# Side-chain edits in a minibinder against a bacterial NifU-like protein

Target, a bacterial NifU-like protein: MQDLTDLYQSVILDHNRRPRNRGKLPTANRVAHGENPSCGDQCTVYLRLDGDRIGDISFDGSGCAISQASASLMTLNLKGKTAPEAEAIYADVHHLVTTGKVDENNLSDLAALAGVHQFPARIKCATLGWHAALNALKGDPITATTETHKD

Starting binder: QRFNPRPGESYMEHFLRNPQYLGEPEEARRMVEDILRNRLGELSEEDALMAYMILAFLRQVLRIRRRRAQ

Co-folded model of the target and the binder:
């Protein structure tokens, strides 16, 4: 049990223990925050959009192991992508976590996320960073804000 | 090296290229399936979730290997 768990958890726990692209991104020109009120997980995504492609992306936050590992995987998979490509990748992730079905040609470590479907309450943990990233892509660039209270 | 993919390479691609590094993946899959079928109540929720994710990964590796062997 423990040896098998350690061996194969290195694919997923590696992202939790050594998250890729964690921390504030000083060159970010887009930022969004997400949180899961049910469990208190929170994730902030920083990205630099270079023309129509994500030139760099990072995340920071707190939460369960799955939210952290999924956010780490998210940064690796979205770097270099356009917003439409990022949307398509997330549609695949959503399919994985809601159905447990993996496309037969999937060579990505995202395939492991299919196991999340066994725990529907954890789907929001696994998707939190992805939603924050897509919101960062849709939102206004970071500016010296003059945010008003009007709407 | 065993768990260190090349830069830009997924773990899936790494183990497909180096099947010897994954050990006995069909036996590992059966062991994880047995644990989840017969001993799920002995696992914390986090451990059960990890086991299901490992199983999904193993199933995909084995599925691709079978296809490539045809």
């Amino acid at each position: 049990m423990q040896d098998l768990t350690d061996l194969y958890q290195s694919v997923i726990l590696d992202h939790n223990r050594r998250p890729r692209n964690r921390g504030k991104l000083p060159t970010a020109n887009r930022v969004a925050h997400g949180e899961n009120p049910s469990c208190g997980d929170q994730c902030t995504v920083y990205l630099r959009l270079d023309g129509d492609r994500i030139g760099d992306i990072s995340f920071d936050g707190s939460g369960c192991a799955i939210s952290q590992a999924s956010a780490s995987l998210m940064t690796l998979n979205l770097k270099g992508k356009t917003a439409p490509e990022a949307e398509a990748i997330y549609a695949d992730v959503h399919h994985l976590v809601t159905t447990g079905k993996v496309d037969e040609n999937n060579l990505s470590d995202l395939a492991a996320l299919a196991g999340v479907h066994q725990f529907p309450a954890r789907i929001k943990c696994a998707t939190l960073g992805w939603h924050a990233a897509l919101n960062a892509l849709k939102g206004d660039p970071i500016t010296a804000t003059t945010e008003t209270h009007k709407d | 090296q065993r768990f260190n993919p090349r830069p830009g390479e997924s773990y899936m691609e790494h183990f497909l290229r180096n099947p010897q590094y994954l050990g006995e993946p069909e036996e590992a899959r059966r062991m994880v399936e047995d644990i989840l079928r017969n001993r799920l109540g002995e696992l914390s929720e986090e451990d059960a979730l990890m086991a299901y994710m490992i199983l999904a990964f193993l199933r995909q590796v084995l599925r691709i290997r079978r296809r490539r062997a045809q």

All structures and binding outcomes here are computed, not measured.

## The N-terminal segment and its neighbours in helix 3

The first variant is M12Y+I64N. Binder M12, in helix 1, rests on target L107 and S108 and hydrogen-bonds through its backbone to D109, while binder I64, in helix 3, also meets L107. With these edits, predicted affinity falls sharply. Y12 touches only target D109, N64 grazes E104, and the binder shifts, losing hydrogen bonds from its residues 10 and 11. Uncovering the hydrophobic target L107 is a likely cause.

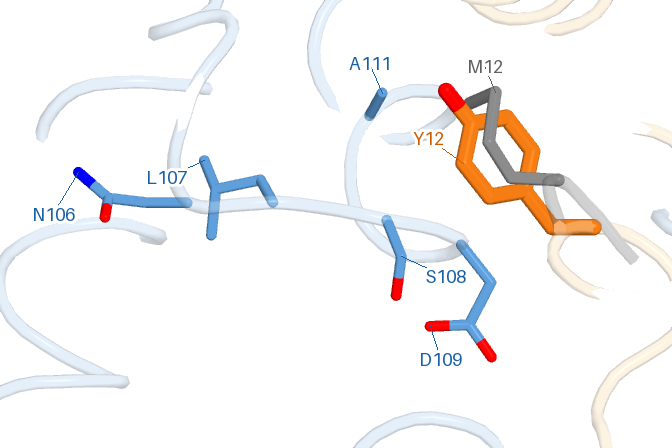
M12Y near target L107, S108 and D109, with the old side chain in gray, the new in orange and target residues in blue. These views use one predicted model apiece and draw its polar contacts as dashes; the description keeps to bonds found in a majority of the models.

M12N+Y52V replaces the same methionine along with binder Y52, which lies across target G115, Q118 and F119. This variant is predicted to engage the target far less strongly than the working design, still the starting binder. No reliable binding mode emerges. Both replacements are smaller and probably leave target surface uncovered.

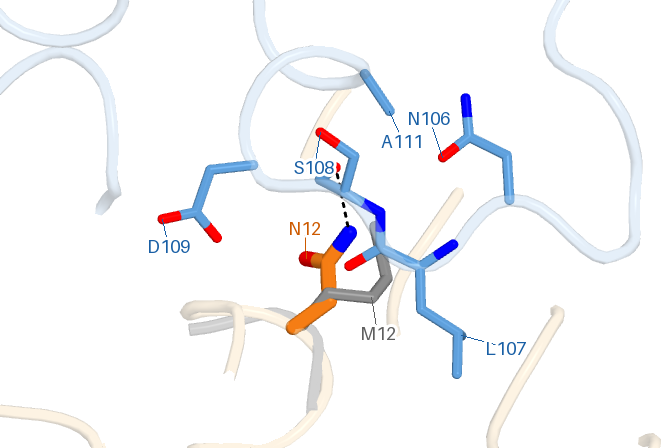
M12N near target L107, S108 and D109.

R2I+E46L alters binder R2, which has no consistent contact, and E46, which forms a salt bridge with target R122. Carrying these edits, the modelled complex appears about as stable as the working design, which is retained. I2 brushes target L7 and L46 has no lasting partner, so this salt bridge seems dispensable.

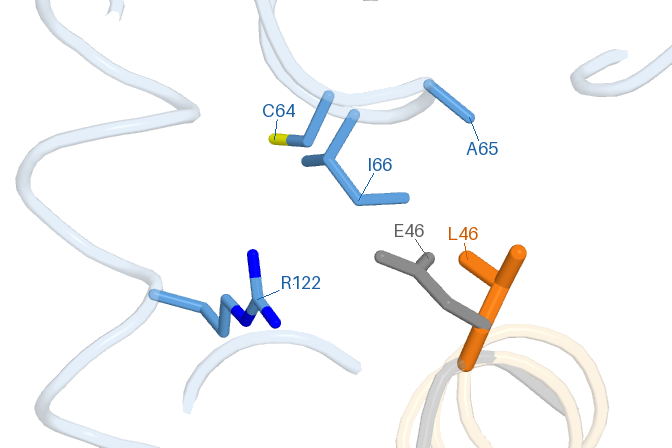
E46L near target A65, I66 and R122.

Y11L+F57L replaces two binder aromatics that touch target V11. Binder Y11 also hydrogen-bonds to target D14 and, through its backbone, to D109. Against the working design, this variant loses on predicted affinity. L57 keeps target V11 and adds A112, but L11 disengages and the binder shifts. Leucine lacks tyrosine's ring and hydroxyl, which may account for the loss.

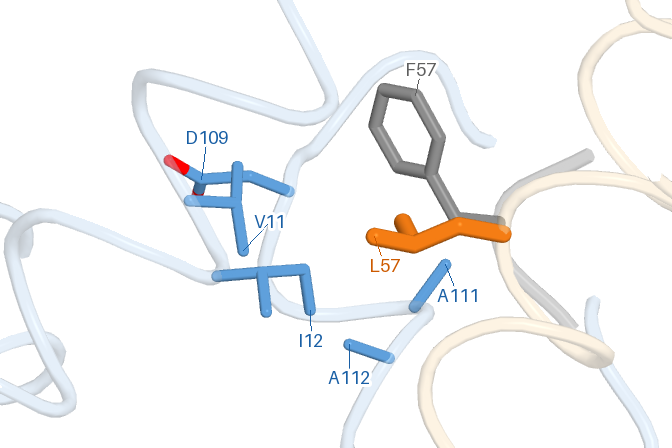
F57L near target V11 and A112.

F3Y adds a hydroxyl to a binder loop residue that only skims target L7 and S10. When it is modelled, the complex is essentially unaffected, and the edit is not kept. Y3 makes no consistent contact, suggesting that the hydroxyl finds no partner.

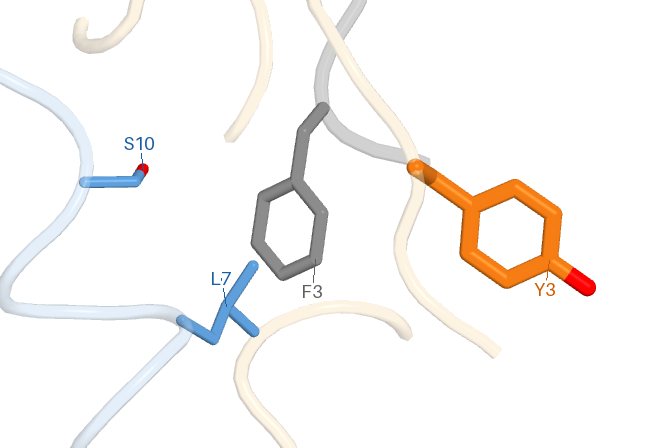
F3Y near target L7 and S10.

## Helix 2, the loops and position 56

R39F changes a residue in the binder's helix 2 that just reaches target M1. With R39F, predicted affinity drops steeply, and the binder cannot be placed reliably. So light a contact does not explain this. An aromatic ring at a probably exposed site may disturb the binder's own fold.

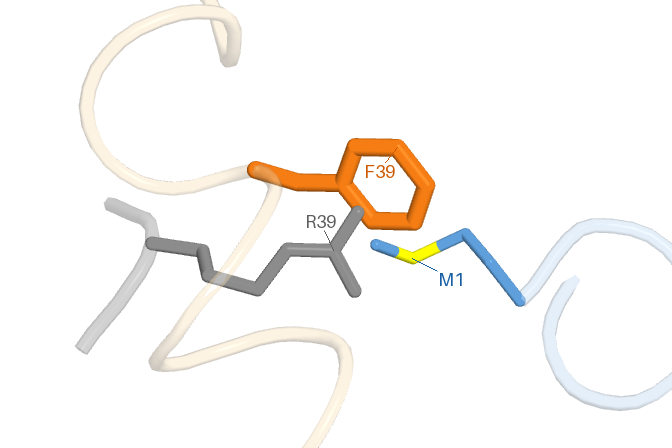
R39F near target M1, with the variant laid onto the earlier design's pose.

V32T+A56G edits binder V32, which touches target L4, and A56, which sits against target A112 and A114. The variant is expected to engage the target much less strongly than the working design, and its placement is uncertain. Threonine makes a hydrophobic contact more polar, while glycine removes a methyl group and tends to weaken helices. Either could be responsible.

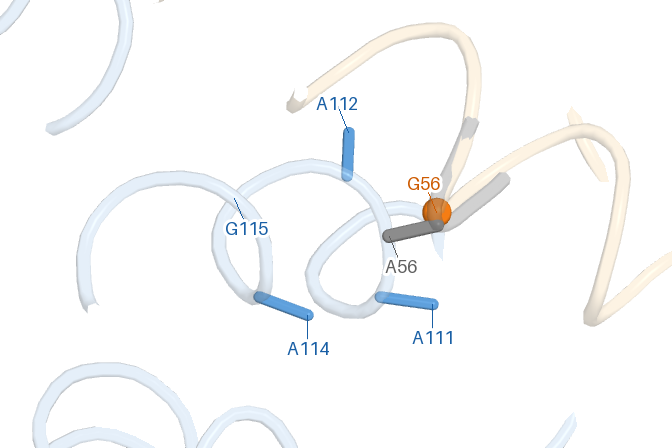
A56G near target A112 and A114.

S10Y+L43Y changes two binder loop residues: S10 hydrogen-bonds to the backbone of target L107, and L43 lies against target M1. Carrying both tyrosines, the modelled complex appears far less stable than the working design. No dependable arrangement is found, perhaps because one or both rings are too bulky for their loops.

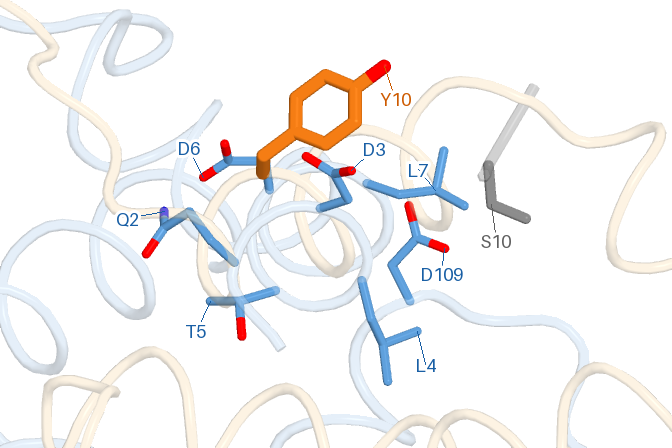
S10Y near target D6, L7 and D109, with the variant laid onto the earlier design's pose.

E13K+A56L reverses the charge of binder E13, which grazes target L107, and enlarges the alanine facing target A112 and A114. Against the working design, the variant loses heavily on predicted affinity and has no well-defined binding mode. Together with A56G, this suggests a close fit that suits alanine, although neither edit at position 56 is tested alone.

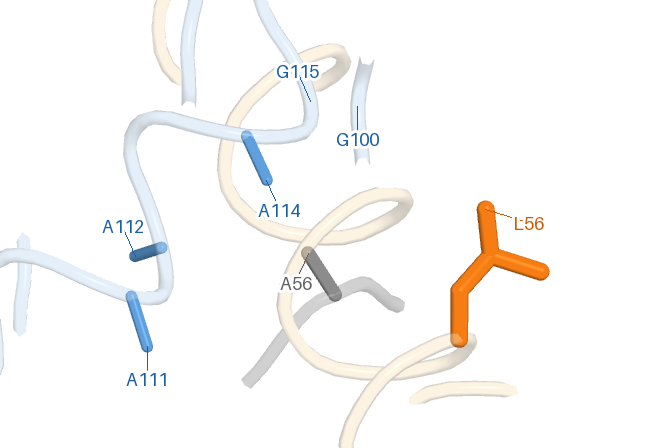
A56L near target A112, A114 and G115, with the variant laid onto the earlier design's pose.

## The helix 3 face and its margins

In M53A+Q60H, the replaced binder M53 nestles among target I12, I66, A112, L113, G115 and V116. Binder Q60 touches target V102 and A111 and hydrogen-bonds to the backbone of D103, E104 and N106. When the pair is modelled, the complex is greatly destabilized and the binder's position is unresolved. Alanine probably leaves a hydrophobic pocket empty, and histidine may not reproduce glutamine's hydrogen bonds.

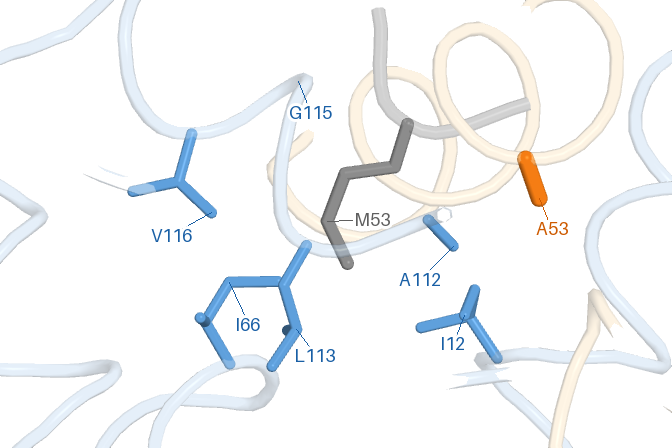
M53A among target I12, I66, L113 and V116, with the variant laid onto the earlier design's pose.

M50F+M53A pairs the same truncation with an edit of binder M50, which contacts target I12 and L13. With these edits, predicted affinity falls sharply, again without a trustworthy binding mode. A larger side chain one turn away apparently cannot make up for the missing M53.

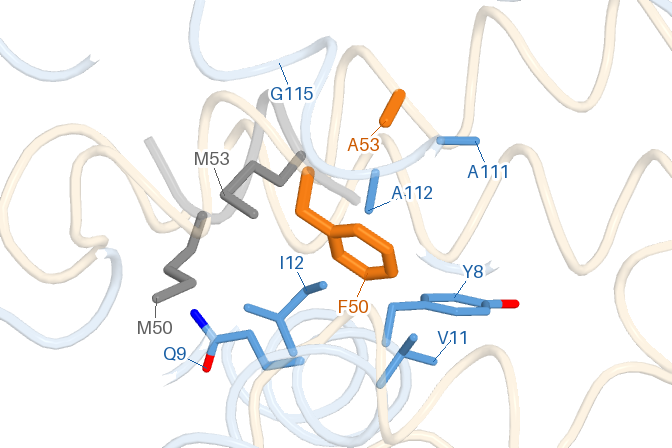
M53A and M50F near target Y8, I12 and A112, with the variant laid onto the earlier design's pose.

M50F+I54F leaves binder M53 in place and changes M50 together with I54, which touches target Y8. The variant is predicted to engage the target more strongly than the working design and replaces it. F50 keeps target I12 and L13 and adds Y8, A65 and A69, while F54 spans L7 and Y8. Binder F15 and L22 also reach target L7, though binder E46 loses its salt bridge. The rings probably cover this hydrophobic patch more fully. Since M50F is tolerated here, M53A is the likelier cause of the preceding loss.

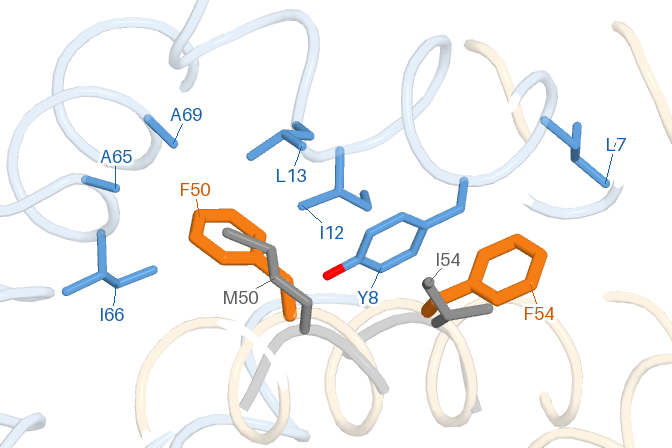
M50F and I54F near target L7, Y8, I12, L13 and A65.

R2N+E45F edits binder R2, now grazing target Q2, and E45, which lies on target F119 and forms a salt bridge with R122. Carrying these edits, the modelled complex appears much less stable than the working design. N2 is disengaged, and F45 touches target F119 and R122 without the charge pairing. Position 2 accepts isoleucine in R2I+E46L, so the lost salt bridge is the more plausible cause, particularly with that of binder E46 already gone.

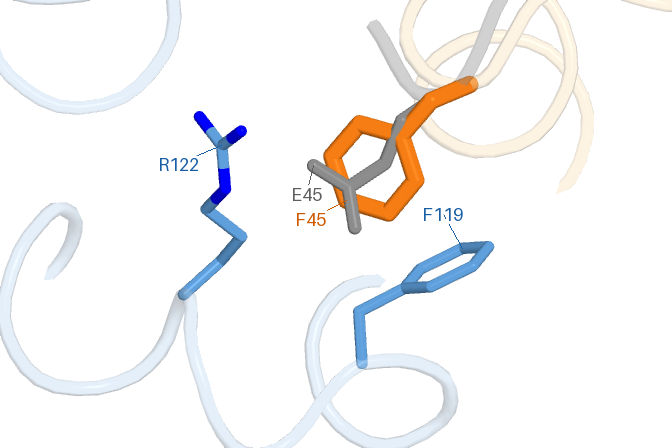
E45F near target F119 and R122.

E13R+Y52K returns to binder E13, at the edge of target L107, and Y52, over target G115, Q118 and F119. Against the working design, it loses by a wide margin on predicted affinity, and no reliable complex is obtained. Lysine, like valine, cannot supply a flat aromatic surface. However, both variants with a positive charge at binder position 13 also fare poorly, so the cause remains ambiguous.

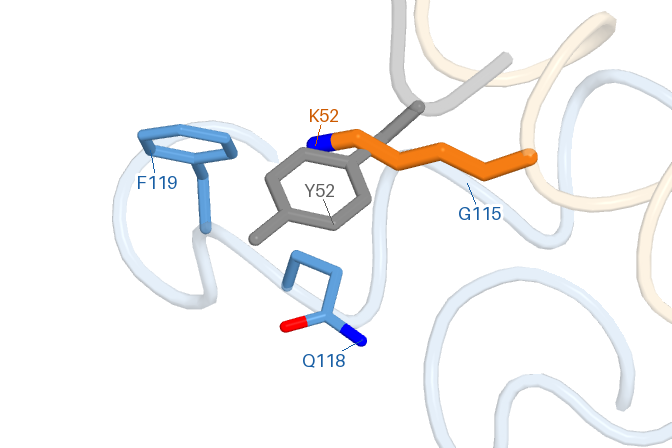
Y52K near target G115, Q118 and F119, with the variant laid onto the earlier design's pose.

## Around the target's N-terminal helix and the 102–109 segment

M31E changes a residue in the binder's helix 2 that now rests on target L4. When M31E is modelled, the complex is stabilized, and the edit joins the working design. E31 only brushes target L4, while binder V32 regains contact with it. These small changes do not clearly explain the gain, though glutamate may suit a partly exposed position better than methionine.

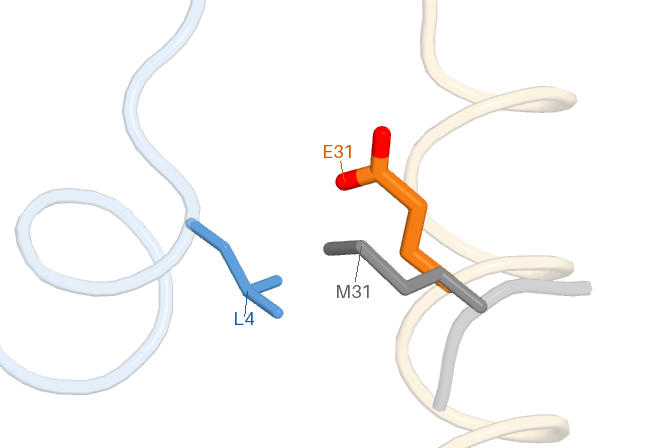
M31E near target L4.

S10G+E24D removes the side chain of binder S10, which hydrogen-bonds to the backbone of target L107, and shortens binder E24, whose backbone bonds to target Q2. With these edits, predicted affinity rises, and both are carried forward. G10 skims target D109, D24 has no consistent contact, and binder F57 gains target I12. The lost hydrogen bonds are evidently not essential. Glycine may let the loop settle more easily, which would also fit the result with the bulky S10Y.

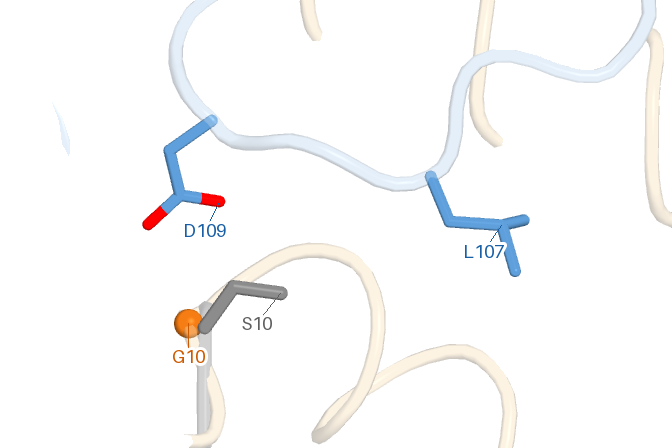
S10G near target L107 and D109.

Y11S+Q60H changes two hydrogen-bonding residues. Binder Y11 touches target V11 and bonds to D14, D109 and the backbone of target S10, while binder Q60 touches target V102 and bonds to the backbone of D103 and N106. The variant is expected to engage the target far less strongly than the working design. S11 only grazes target V11 and D109. H60 meets V102 and A111 and keeps the N106 bond but not the D103 bond, and the binder shifts. A shift also accompanies Y11L, suggesting that the tyrosine helps hold the binder in register.

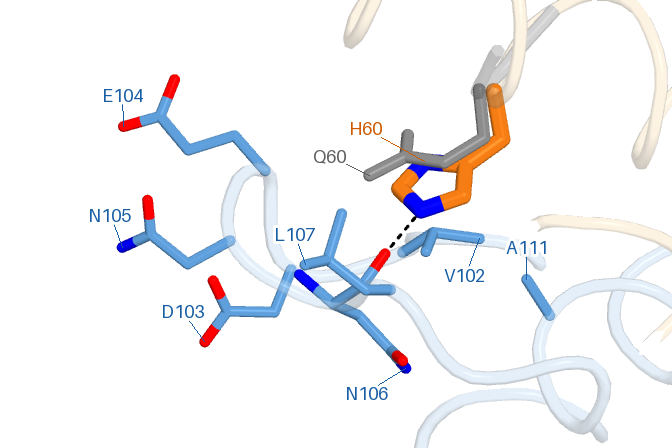
Q60H near target V102, D103, N106 and A111.

N4R+P25L edits two binder residues without consistent target contacts, one in the N-terminal loop and one in helix 2. Carrying these edits, the modelled complex appears more stable than the working design, and both are kept. L25 lies against target L7, and binder Y11 and M12 gain contact with target D14 and S108, respectively. Binder R4 and D24 sit near like charges, target R18 and D3, which should not help. The added hydrophobic contact and the removal of a helix proline are thus the likelier benefits.

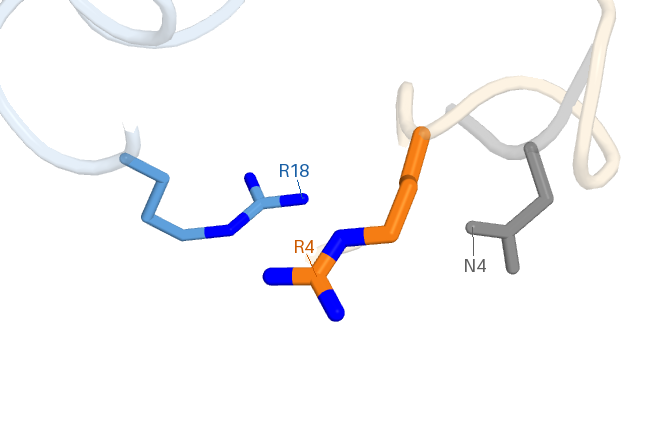
N4R near target R18.

F3L+L25A shrinks binder F3, now resting on target D6 and L7, and L25, which also covers L7. Against the working design, the variant loses heavily on predicted affinity and is set aside. L3 only skims target L7, and A25 makes no lasting contact. Both edits withdraw from the same leucine, which supports the value of burying it without showing which matters more.

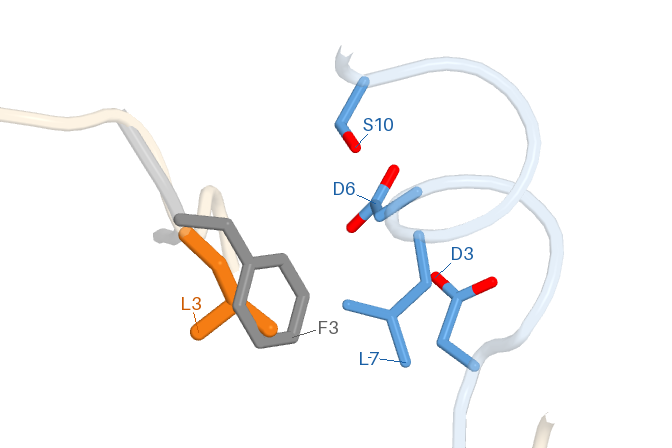
F3L near target D6 and L7.

## The whole interface

The best design carries N4R+S10G+E24D+P25L+M31E+M50F+I54F. It is predicted to bind far more strongly than the starting binder, and its interface is modelled with confidence.

Final binder: QRFRPRPGEGYMEHFLRNPQYLGDLEEARREVEDILRNRLGELSEEDALFAYMFLAFLRQVLRIRRRRAQ

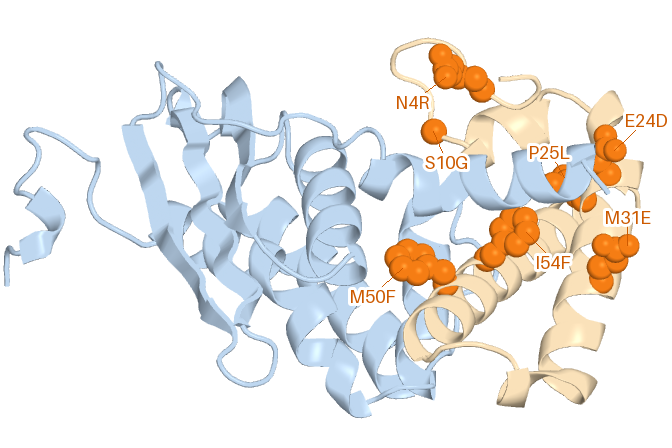
The final complex, with the target in pale blue, the binder in pale orange and side chains that differ from the start as orange spheres.

## What the target wants

The predictions favor a hydrophobic face on the binder's helix 3, centred on a long, nonpolar M53 in the pocket lined by target I12, I66, L113 and V116. Binder L49, F50, F54 and F57 surround it, with the rings at 50 and 54 covering the target's N-terminal helix. Binder F3, F15 and L25 add cover for target L7. Alanine appears to suit binder position 56, opposite target A112, and tyrosine position 52, over target G115 to F119.

At the edges, the models favor binder Y11 bonded to target D14, M12 and I64 against target L107, Q60 bonded to the backbone of the target's 102–106 loop, and an acidic E45 paired with target R122. Glycine at binder position 10 and glutamate at 31 are also compatible with stronger predicted binding, whereas the salt bridge from position 46 seems optional.

The predictions argue against truncating binder M53, removing the ring at 11 or 52, resizing A56, uncovering target L7 or L107, making binder position 13 positive, and placing aromatics at 10, 39, 43 or 45. Apart from R39F, these cautions rest on paired edits, so each is an inference about its position.